Editing a minibinder against a death-on-curing protein

The target is a death-on-curing protein from Alphaproteobacteria: MTSKPDVEPVWLPVEEVRKLNAAEVADIGTGAVIADTGAIERALNRPRVLWHYHDERDVVRLACAHTLGLLEERPFGTGNLATGLATLMLFLEANGYRWTGPDGPVLSAYVRALANQRYTEEGLAESLRPDIFPT

The starting binder has 64 residues: MTEAEVDAHFGRKNGALFADFTRRTAATGDEDEEFRLLDEHKEQHHKDRREYNRLMAEAKRAAQ

Predicted complex (target, then binder):
């Protein structure tokens, strides 16, 4: 349990997630990247529903919900996995937490495990939680 | 151990564990094996993090 306050999290706007995807795919020259705004909105709504309607107060669990929402909705032509991870990390940072765990291939493997339903959303949260600290 | 020594010790363990994971997953093309290796890595890393937390708490008390 990384957070129990009733204070509503700082939510990421659609445009921040779009910027994260743009940064993730910048190297592949995607000058006509198509983004489905409605799909981004649905993905970002997932953690809001958990907070508002299911009383989810665990910031790590809410962060992982961003990743799962983006992986399920796949709003971008490419880079949905990488964007899902980046969105998770930005949400944590925006809410006063930092990631101190392994980088690169380990994080990619975690997101692929979620994408392949090897891990549940909760399972991912428990896997990441020991390395997430208040700022 | 001081706080700095605890950080260095954990850093070396993290580096070694990360390198081992990267090497072993590069040697396999099997996704099921990759996820098994991830679970193995996670179990050891979580053990190391618990030890880090214990040692860091001791170091901070000793510095008071």
């Amino acid at each position: 349990m990384t957070s129990k306050p009733d204070v509503e999290p700082v939510w990421l706007p659609v445009e921040e997630v779009r910027k994260l995807n743009a940064a993730e795919v910048a190297d592949i020259g995607t000058g006509a990247v198509i983004a489905d705004t409605g799909a981004i909105e649905r993905a970002l709504n997932r953690p809001r529903v958990l907070w508002h309607y299911h009383d989810e107060r665990d910031v790590v669990r809410l962060a992982c919900a961003h990743t799962l929402g983006l992986l399920e909705e796949r709003p971008f032509g490419t880079g949905n996995l990488a964007t899902g991870l980046a969105t998770l990390m930005l949400f944590l940072e925006a809410n006063g937490y930092r990631w101190t765990g392994p980088d690169g291939p380990v994080l990619s493997a975690y997101v692929r495990a979620l994408a392949n339903q090897r891990y549940t959303e909760e399972g991912l949260a428990e896997s990441l939680r020991p390395d997430i600290f208040p700022t | 151990m001081t706080e700095a020594e605890v950080d260095a010790h954990f850093g070396r363990k993290n580096g070694a564990l990360f390198a081992d994971f990267t090497r072993r997953t590069a040697a396999t093309g099997d996704e099921d094996e990759e996820f098994r290796l991830l679970d193995e890595h996670k179990e050891q890393h979580h053990k190391d993090r618990r030890e880090y937390n214990r040692l860091m708490a001791e170091a901070k008390r000793a510095a008071q």

The site combines a nonpolar patch (Pro102, Pro105, Val106, Ala109), two tyrosines (Tyr110, Tyr119), a positive edge (Arg112, Arg118) and a stretch bearing Pro130, Asp131 and Phe133. The binder lays its second helix across this surface, while its first helix reaches the nonpolar patch. Throughout, residues numbered 100 or above are the target's and all others are the binder's.

All structures and outcomes here are computed predictions, not laboratory measurements. Each design is made from and compared with the template, the best design so far, which is initially the starting binder.

Q: What does Glu34→Gln + His46→Trp do? On the second helix, Glu34 forms a salt bridge with Arg112, while His46 rests against Ser127 and Pro130 and hydrogen-bonds to the Ser127 backbone.

A: The pair is expected to reduce affinity greatly, and no reliable binding arrangement emerges. Losing the charge pair or crowding Ser127 with a larger ring could be responsible.

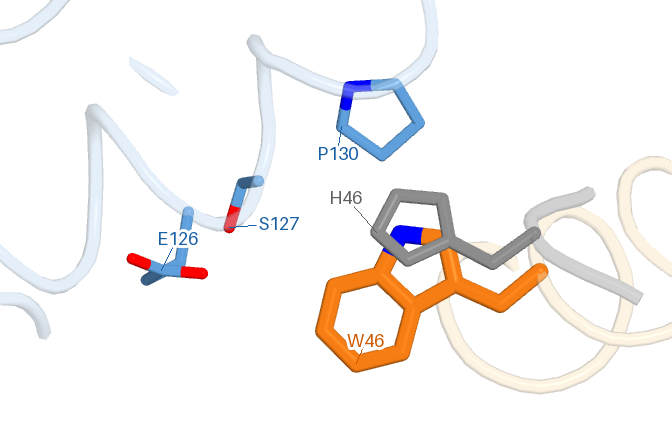
His46→Trp is shown with the old side chain gray, the new one orange, and target Glu126, Ser127 and Pro130 blue. The close-ups each come from a single predicted structure, whose polar contacts are dashed; the text goes by what most predictions agree on, which may be fewer bonds.

Q: How does Glu34→Tyr + His45→Tyr + His46→Met fare? Besides the same two positions, it alters His45, which touches Pro102 and hydrogen-bonds to Asp131.

A: It is predicted to bind more weakly. Tyr45 preserves the histidine's contacts, but Tyr34 lies against Ala109 and Arg112 without a salt bridge, and Met46 touches only Pro130. Leu38 and Asp39 also lose contacts with Tyr119. The new packing probably fails to repay the lost polar bonds.

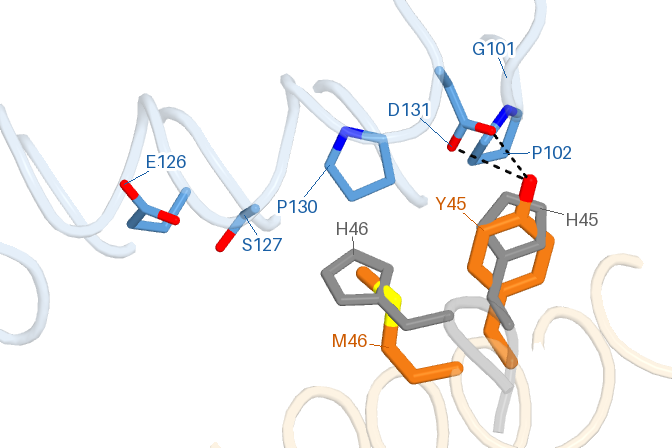
His45→Tyr + His46→Met appear beside target Pro102, Ser127, Pro130 and Asp131.

Q: What follows from Phe21→Tyr + Arg49→Gln? Phe21, on the first helix, covers Pro105, Val106 and Ala109. Arg49 pairs with Asp131, hydrogen-bonds to Thr100 and lies against Pro130 and Phe133.

A: The modelled interaction gets much weaker, leaving the binder's placement uncertain. Glutamine lacks arginine's charge and reach, and tyrosine brings a hydroxyl to a nonpolar patch; either may be costly.

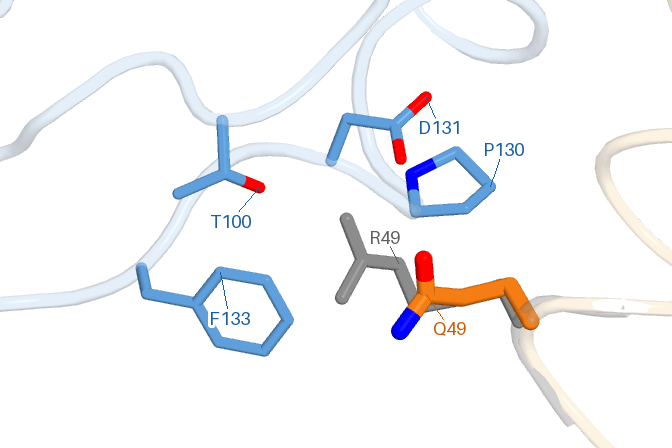
Arg49→Gln is drawn with target Thr100, Pro130, Asp131 and Phe133.

Q: What about Leu38→Met + Lys42→Leu + His46→Tyr? At the centre of the interface, Leu38 sits against Ala109, Tyr110 and Tyr119. Lys42 lies along Tyr110 and hydrogen-bonds to Tyr119 and Ser127, while His46 meets Ser127 and Pro130.

A: This is expected to be a far weaker binder, with no dependable fit. Leucine cannot supply lysine's hydrogen bonds, a plausible cause, though the other edits may contribute.

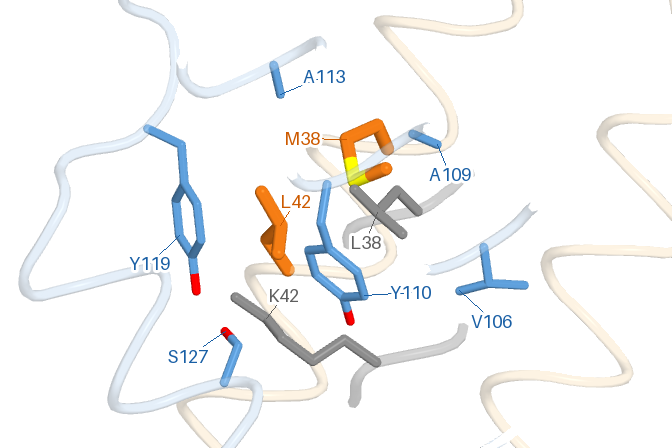
Leu38→Met + Lys42→Leu appear among target Ala109, Tyr110, Tyr119 and Ser127.

Q: His45 and Arg49 both bond to target Asp131. What is the effect of His45→Val + Arg49→His?

A: Predicted binding is much weaker, and the new contacts cannot be assigned. Valine's side chain cannot hydrogen-bond, and histidine is shorter than arginine and mostly neutral, so Asp131 may lose both partners.

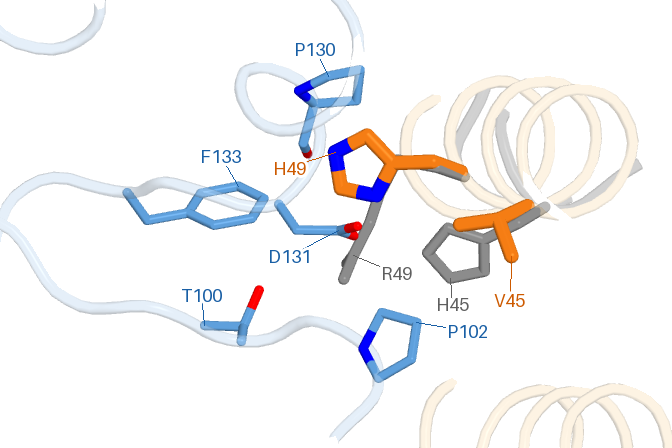
His45→Val + Arg49→His are overlaid on the template's pose near target Thr100, Pro102, Asp131 and Phe133.

Q: How does Glu31→Val + Phe35→Glu compare? Early in the second helix, Glu31 hydrogen-bonds to Asn116, and Phe35 nestles among Arg112, Ala113, Asn116 and Arg118.

A: These edits are expected to reduce affinity sharply, with no settled complex. Although glutamate complements the arginines' charge, this spot may need a ring that covers Ala113 and the arginines' hydrocarbon stems. Valine also gives up a hydrogen bond.

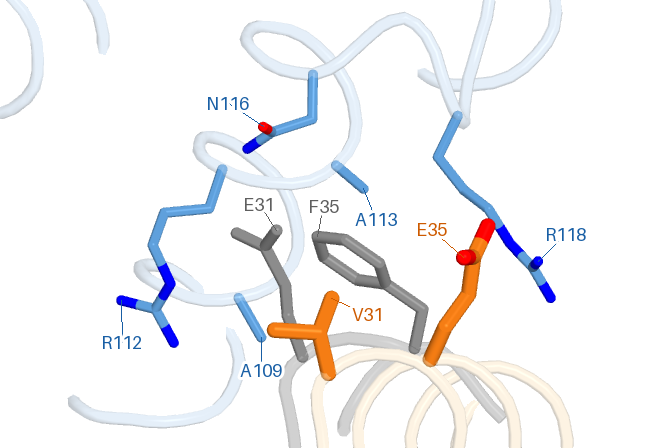
Glu31→Val + Phe35→Glu are overlaid on the template's pose beside target Arg112, Ala113, Asn116 and Arg118.

Q: What happens with Phe35→Trp + Arg36→Asn? Phe35 occupies that niche over Ala113, whereas Arg36 only grazes Arg118.

A: The design is predicted to bind far more weakly and cannot be placed reliably. Tryptophan may be too large for the niche, or asparagine, a poor helix former, may unsettle the second helix.

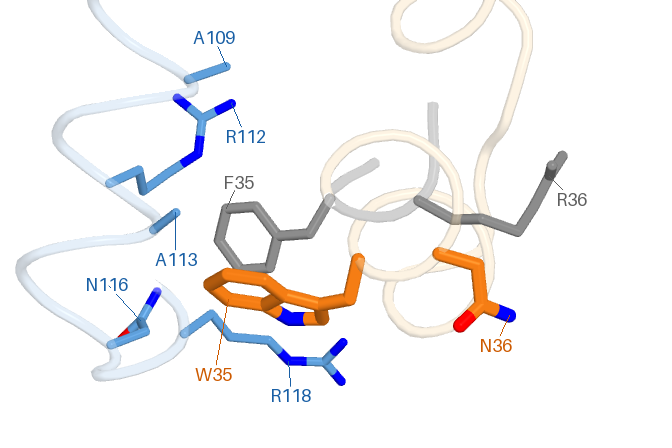
Phe35→Trp + Arg36→Asn are shown with target Arg112, Ala113, Asn116 and Arg118.

Q: What comes of Glu31→Asn + Arg49→Tyr? Glu31 bonds to Asn116, and Arg49 to Thr100 and Asp131, at opposite ends of the site.

A: A much weaker binder is expected, its position unresolved. Tyrosine cannot reproduce the salt bridge to Asp131, which may explain why this resembles the earlier Arg49 replacements.

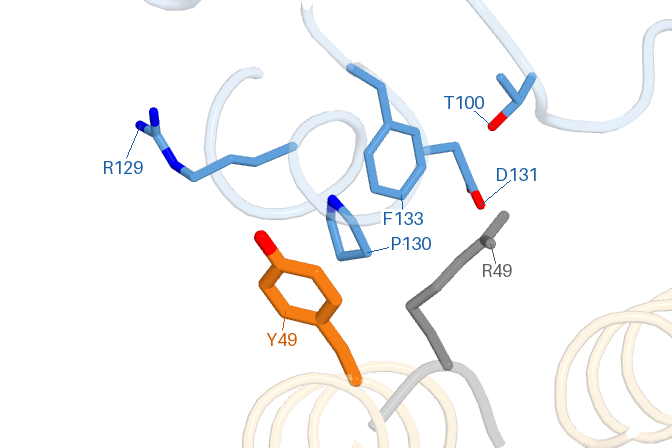
Arg49→Tyr appears with target Thr100, Pro130, Asp131 and Phe133.

Q: And Leu38→Phe + Arg49→Ile? Leu38 contacts Ala109 and both target tyrosines, while Arg49 spans Thr100, Pro130, Asp131 and Phe133.

A: The modelled interaction becomes far weaker, without a trustworthy geometry. Isoleucine cannot make arginine's polar bonds, and a rigid phenyl ring may crowd the tyrosines. The two effects cannot be separated here.

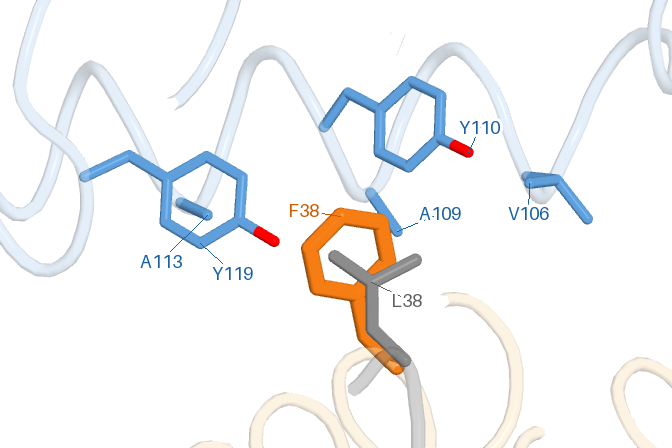
Leu38→Phe is drawn among target Val106, Ala109, Tyr110, Ala113 and Tyr119.

Q: What does Glu31→Asp + Asn53→Leu do? Glu31 hydrogen-bonds to Asn116, and Asn53, late in the second helix, just brushes Phe133.

A: The pair is expected to enhance affinity, and this design becomes the template. Asp31 forms a salt bridge with Arg112, Leu53 still only brushes Phe133, and Arg49 loses its Pro130 contact. The new charge pair may help, as may leucine's greater preference for helices, but neither edit is tested alone.

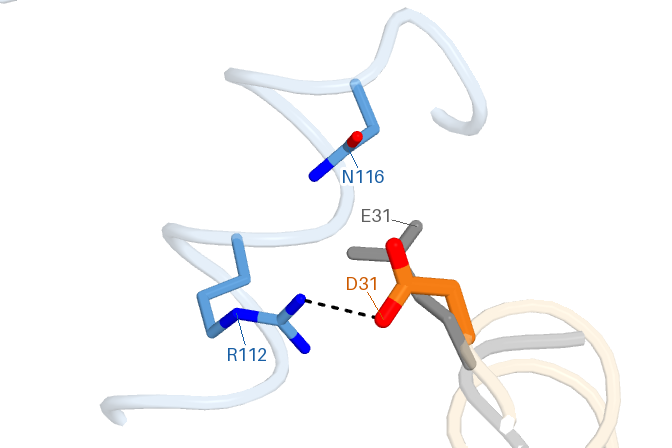
Glu31→Asp is shown beside target Arg112 and Asn116.

Q: How does Phe18→His + Asp32→Trp fare? Phe18, on the first helix, rests on Pro105 and Val106, while Asp32 scarcely reaches Arg118.

A: It is predicted to bind more weakly. His18 touches Pro102 instead, and Trp32 leans on Arg118. Thr22 gains contact with Pro105 and Arg49 with Pro130, but Asp31 loses its salt bridge. Poorer charge pairing along the target's positive edge may outweigh the added packing.

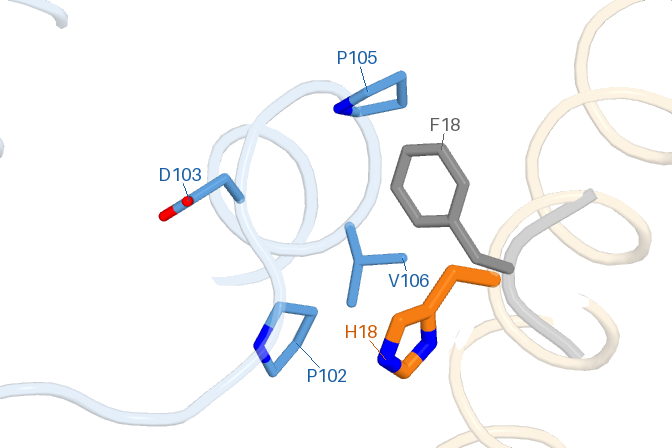
Phe18→His appears with target Pro102, Asp103, Pro105 and Val106.

Q: What follows from Phe21→Tyr + Lys42→Asn? Phe21 covers the nonpolar patch, and Lys42 reaches along Tyr110 to Tyr119 and Ser127.

A: The edits are expected to reduce affinity greatly, and no clear binding mode remains. Asparagine is polar but probably too short to stand in for lysine. Tyr21 also features in an earlier steep predicted loss, so both edits are suspect.

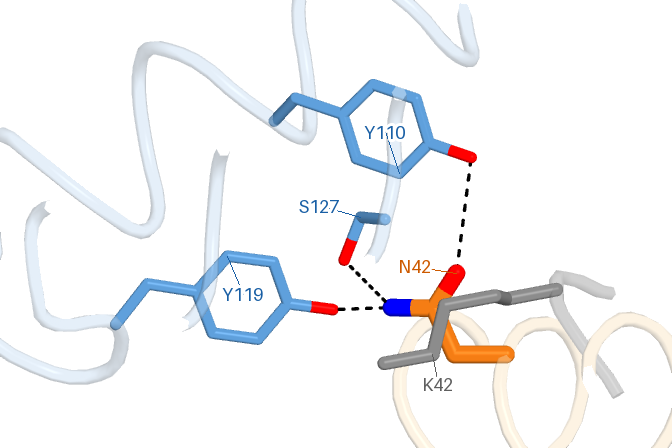
Lys42→Asn is drawn with target Tyr110, Tyr119 and Ser127.

Q: Glu34 pairs with Arg112, and Leu53 lightly touches Phe133. What is the effect of Glu34→Phe + Leu53→Trp?

A: The modelled interaction gets weaker. Phe34 settles against Ala109 and Arg112, and Trp53 against Phe133, but position 34 loses its salt bridge. As with tyrosine there, a ring seems a poor exchange for the charge.

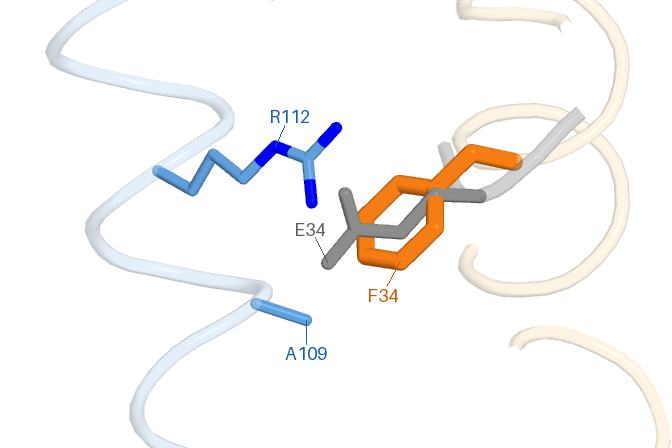
Glu34→Phe is shown next to target Ala109 and Arg112.

Q: What about Glu34→Tyr + Lys42→Asn + His45→Tyr? Glu34 bonds to Arg112, Lys42 to Tyr119 and Ser127, and His45 to Asp131.

A: This is expected to be a far weaker binder, with no convincing placement. The same two tyrosines appear earlier in a design that keeps a defined interface, which points toward Asn42, although the designs also differ elsewhere.

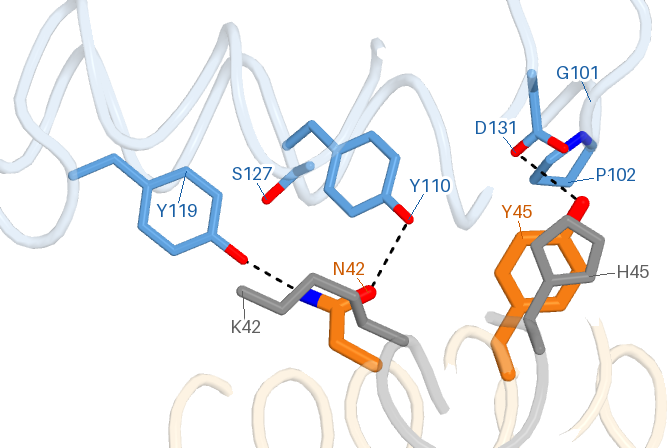
Lys42→Asn + His45→Tyr appear among target Pro102, Tyr110, Tyr119, Ser127 and Asp131.

Q: How does Asn14→Thr + Asp39→Glu + His41→Phe compare? Asn14 has no lasting target contact, Asp39 pairs with Arg118 and hydrogen-bonds to Tyr119, and His41 touches Val106.

A: The design is predicted to bind more tightly, so all three edits enter the template. Phe41 covers both Pro102 and Val106, Glu39 lies against Tyr119 and keeps the hydrogen bond but not the salt bridge, and Thr14 grazes Pro102. Phe18 and Thr22 gain contacts around the nonpolar patch, while Asp31 loses its salt bridge and Phe35 leaves Arg112 and Asn116. Fuller coverage of the patch is a plausible reason, though no single edit can be credited.

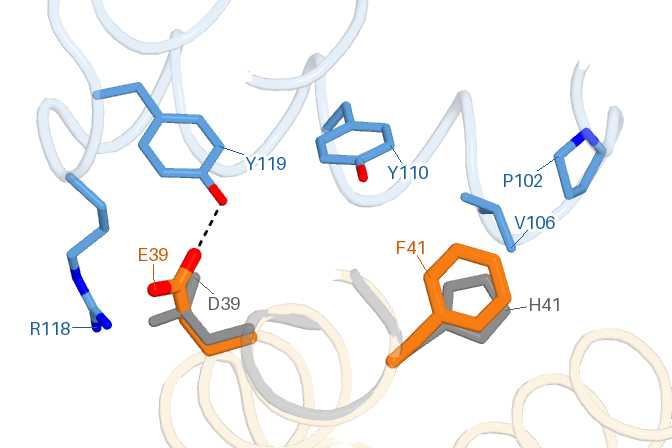
Asp39→Glu + His41→Phe are drawn with target Pro102, Val106, Arg118 and Tyr119.

Q: What happens with Asp32→Leu + Glu39→Gln? In this template, Asp32 forms a salt bridge with Arg118, and Glu39 both touches and hydrogen-bonds to Tyr119.

A: Predicted binding is much weaker. Leu32 hardly meets Arg118, Gln39 retains only the hydrogen bond, and Arg49 slips off Pro130. Removing two acids probably leaves Arg118 without a countercharge.

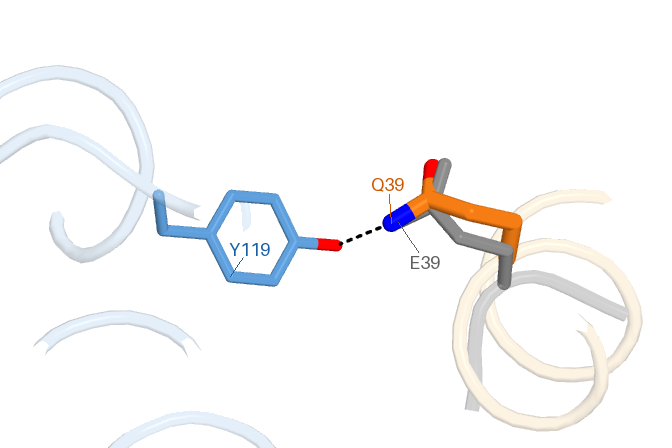
Glu39→Gln is shown beside target Tyr119.

Q: What comes of Phe18→Glu + Leu38→Tyr? Phe18 now spans Pro102, Asp103, Pro105 and Val106, and Leu38 still meets Ala109, Tyr110 and Tyr119.

A: The modelled interaction gets far weaker, and the complex is poorly defined. Tyrosine may fit leucine's space badly, as methionine and phenylalanine may too, while Glu18 could be repelled by Asp103.

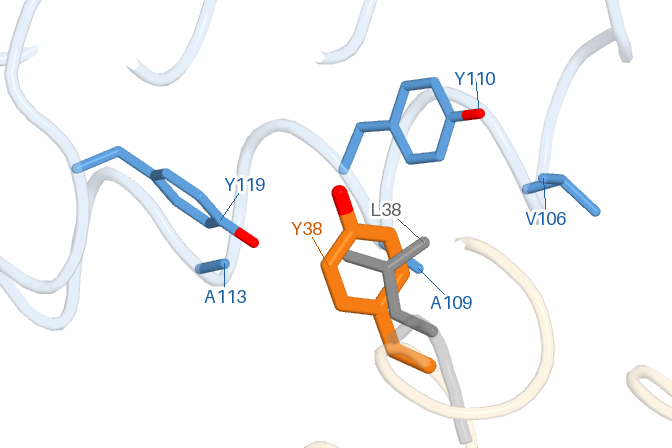
Leu38→Tyr appears among target Val106, Ala109, Tyr110, Ala113 and Tyr119.

Q: What does Phe18→Ser + Glu43→Pro do? Phe18 has those same four partners, while Glu43, midway along the second helix, makes no persistent target contact.

A: The pair is expected to enhance affinity, and both edits are kept. Ser18 touches only Pro102, and Pro43 stays off the interface. Asp31 gains packing against Arg112 and Arg49 against Asp131, while Glu39 loses its packing against Tyr119. These contacts do not readily explain the gain, especially as proline usually disrupts helices.

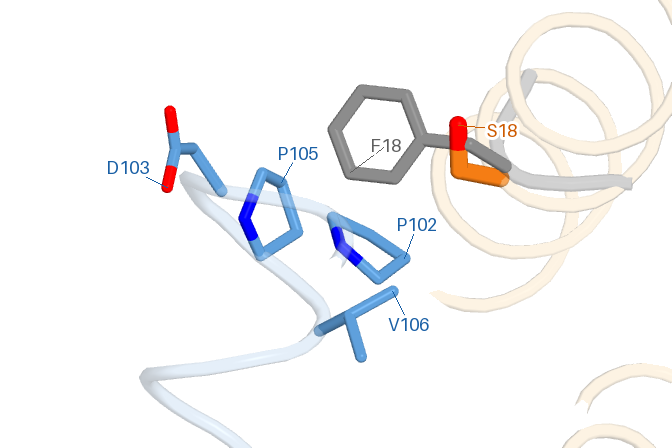
Phe18→Ser is drawn with target Pro102, Asp103, Pro105 and Val106.

That design is the best overall and is predicted to bind far more tightly than the start, with a confidently modelled interface. It carries Asn14→Thr + Phe18→Ser + Glu31→Asp + Asp39→Glu + His41→Phe + Glu43→Pro + Asn53→Leu.

Its sequence is: MTEAEVDAHFGRKTGALSADFTRRTAATGDDDEEFRLLEEFKPQHHKDRREYLRLMAEAKRAAQ

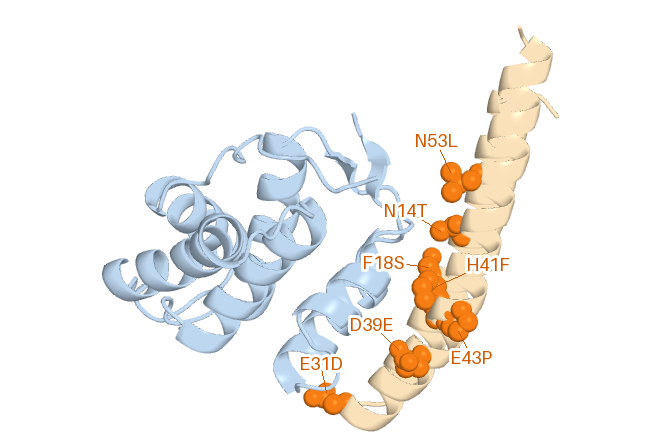
The whole final complex shows the target in pale blue, the binder in pale orange, and side chains that differ from the start as orange spheres.

Against this target, the predictions favor a helix with a closely fitted nonpolar face: Phe35 over Ala113, Leu38 against Ala109 and the two tyrosines, and Phe41 over Pro102 and Val106. Phe21 supports it from the first helix, where position 18 need not be aromatic, and Leu53 meets Phe133 in the final complex.

They also favor specific polar partners: acids at 31, 32 and 34 facing Arg112 and Arg118, an acid at 39 bonding to Tyr119, and the long Lys42 reaching Tyr119 and Ser127. His46 meets the Ser127 backbone, while His45 and Arg49 hold Asp131.

Designs that trade these charges and hydrogen bonds for bulk, or replace Phe21, Phe35, Leu38, Lys42 or Arg49, are expected to bind more weakly. Because the edits always come in groups, each preference remains an inference, best supported where different replacements agree, as at positions 34, 38, 42, 46 and 49.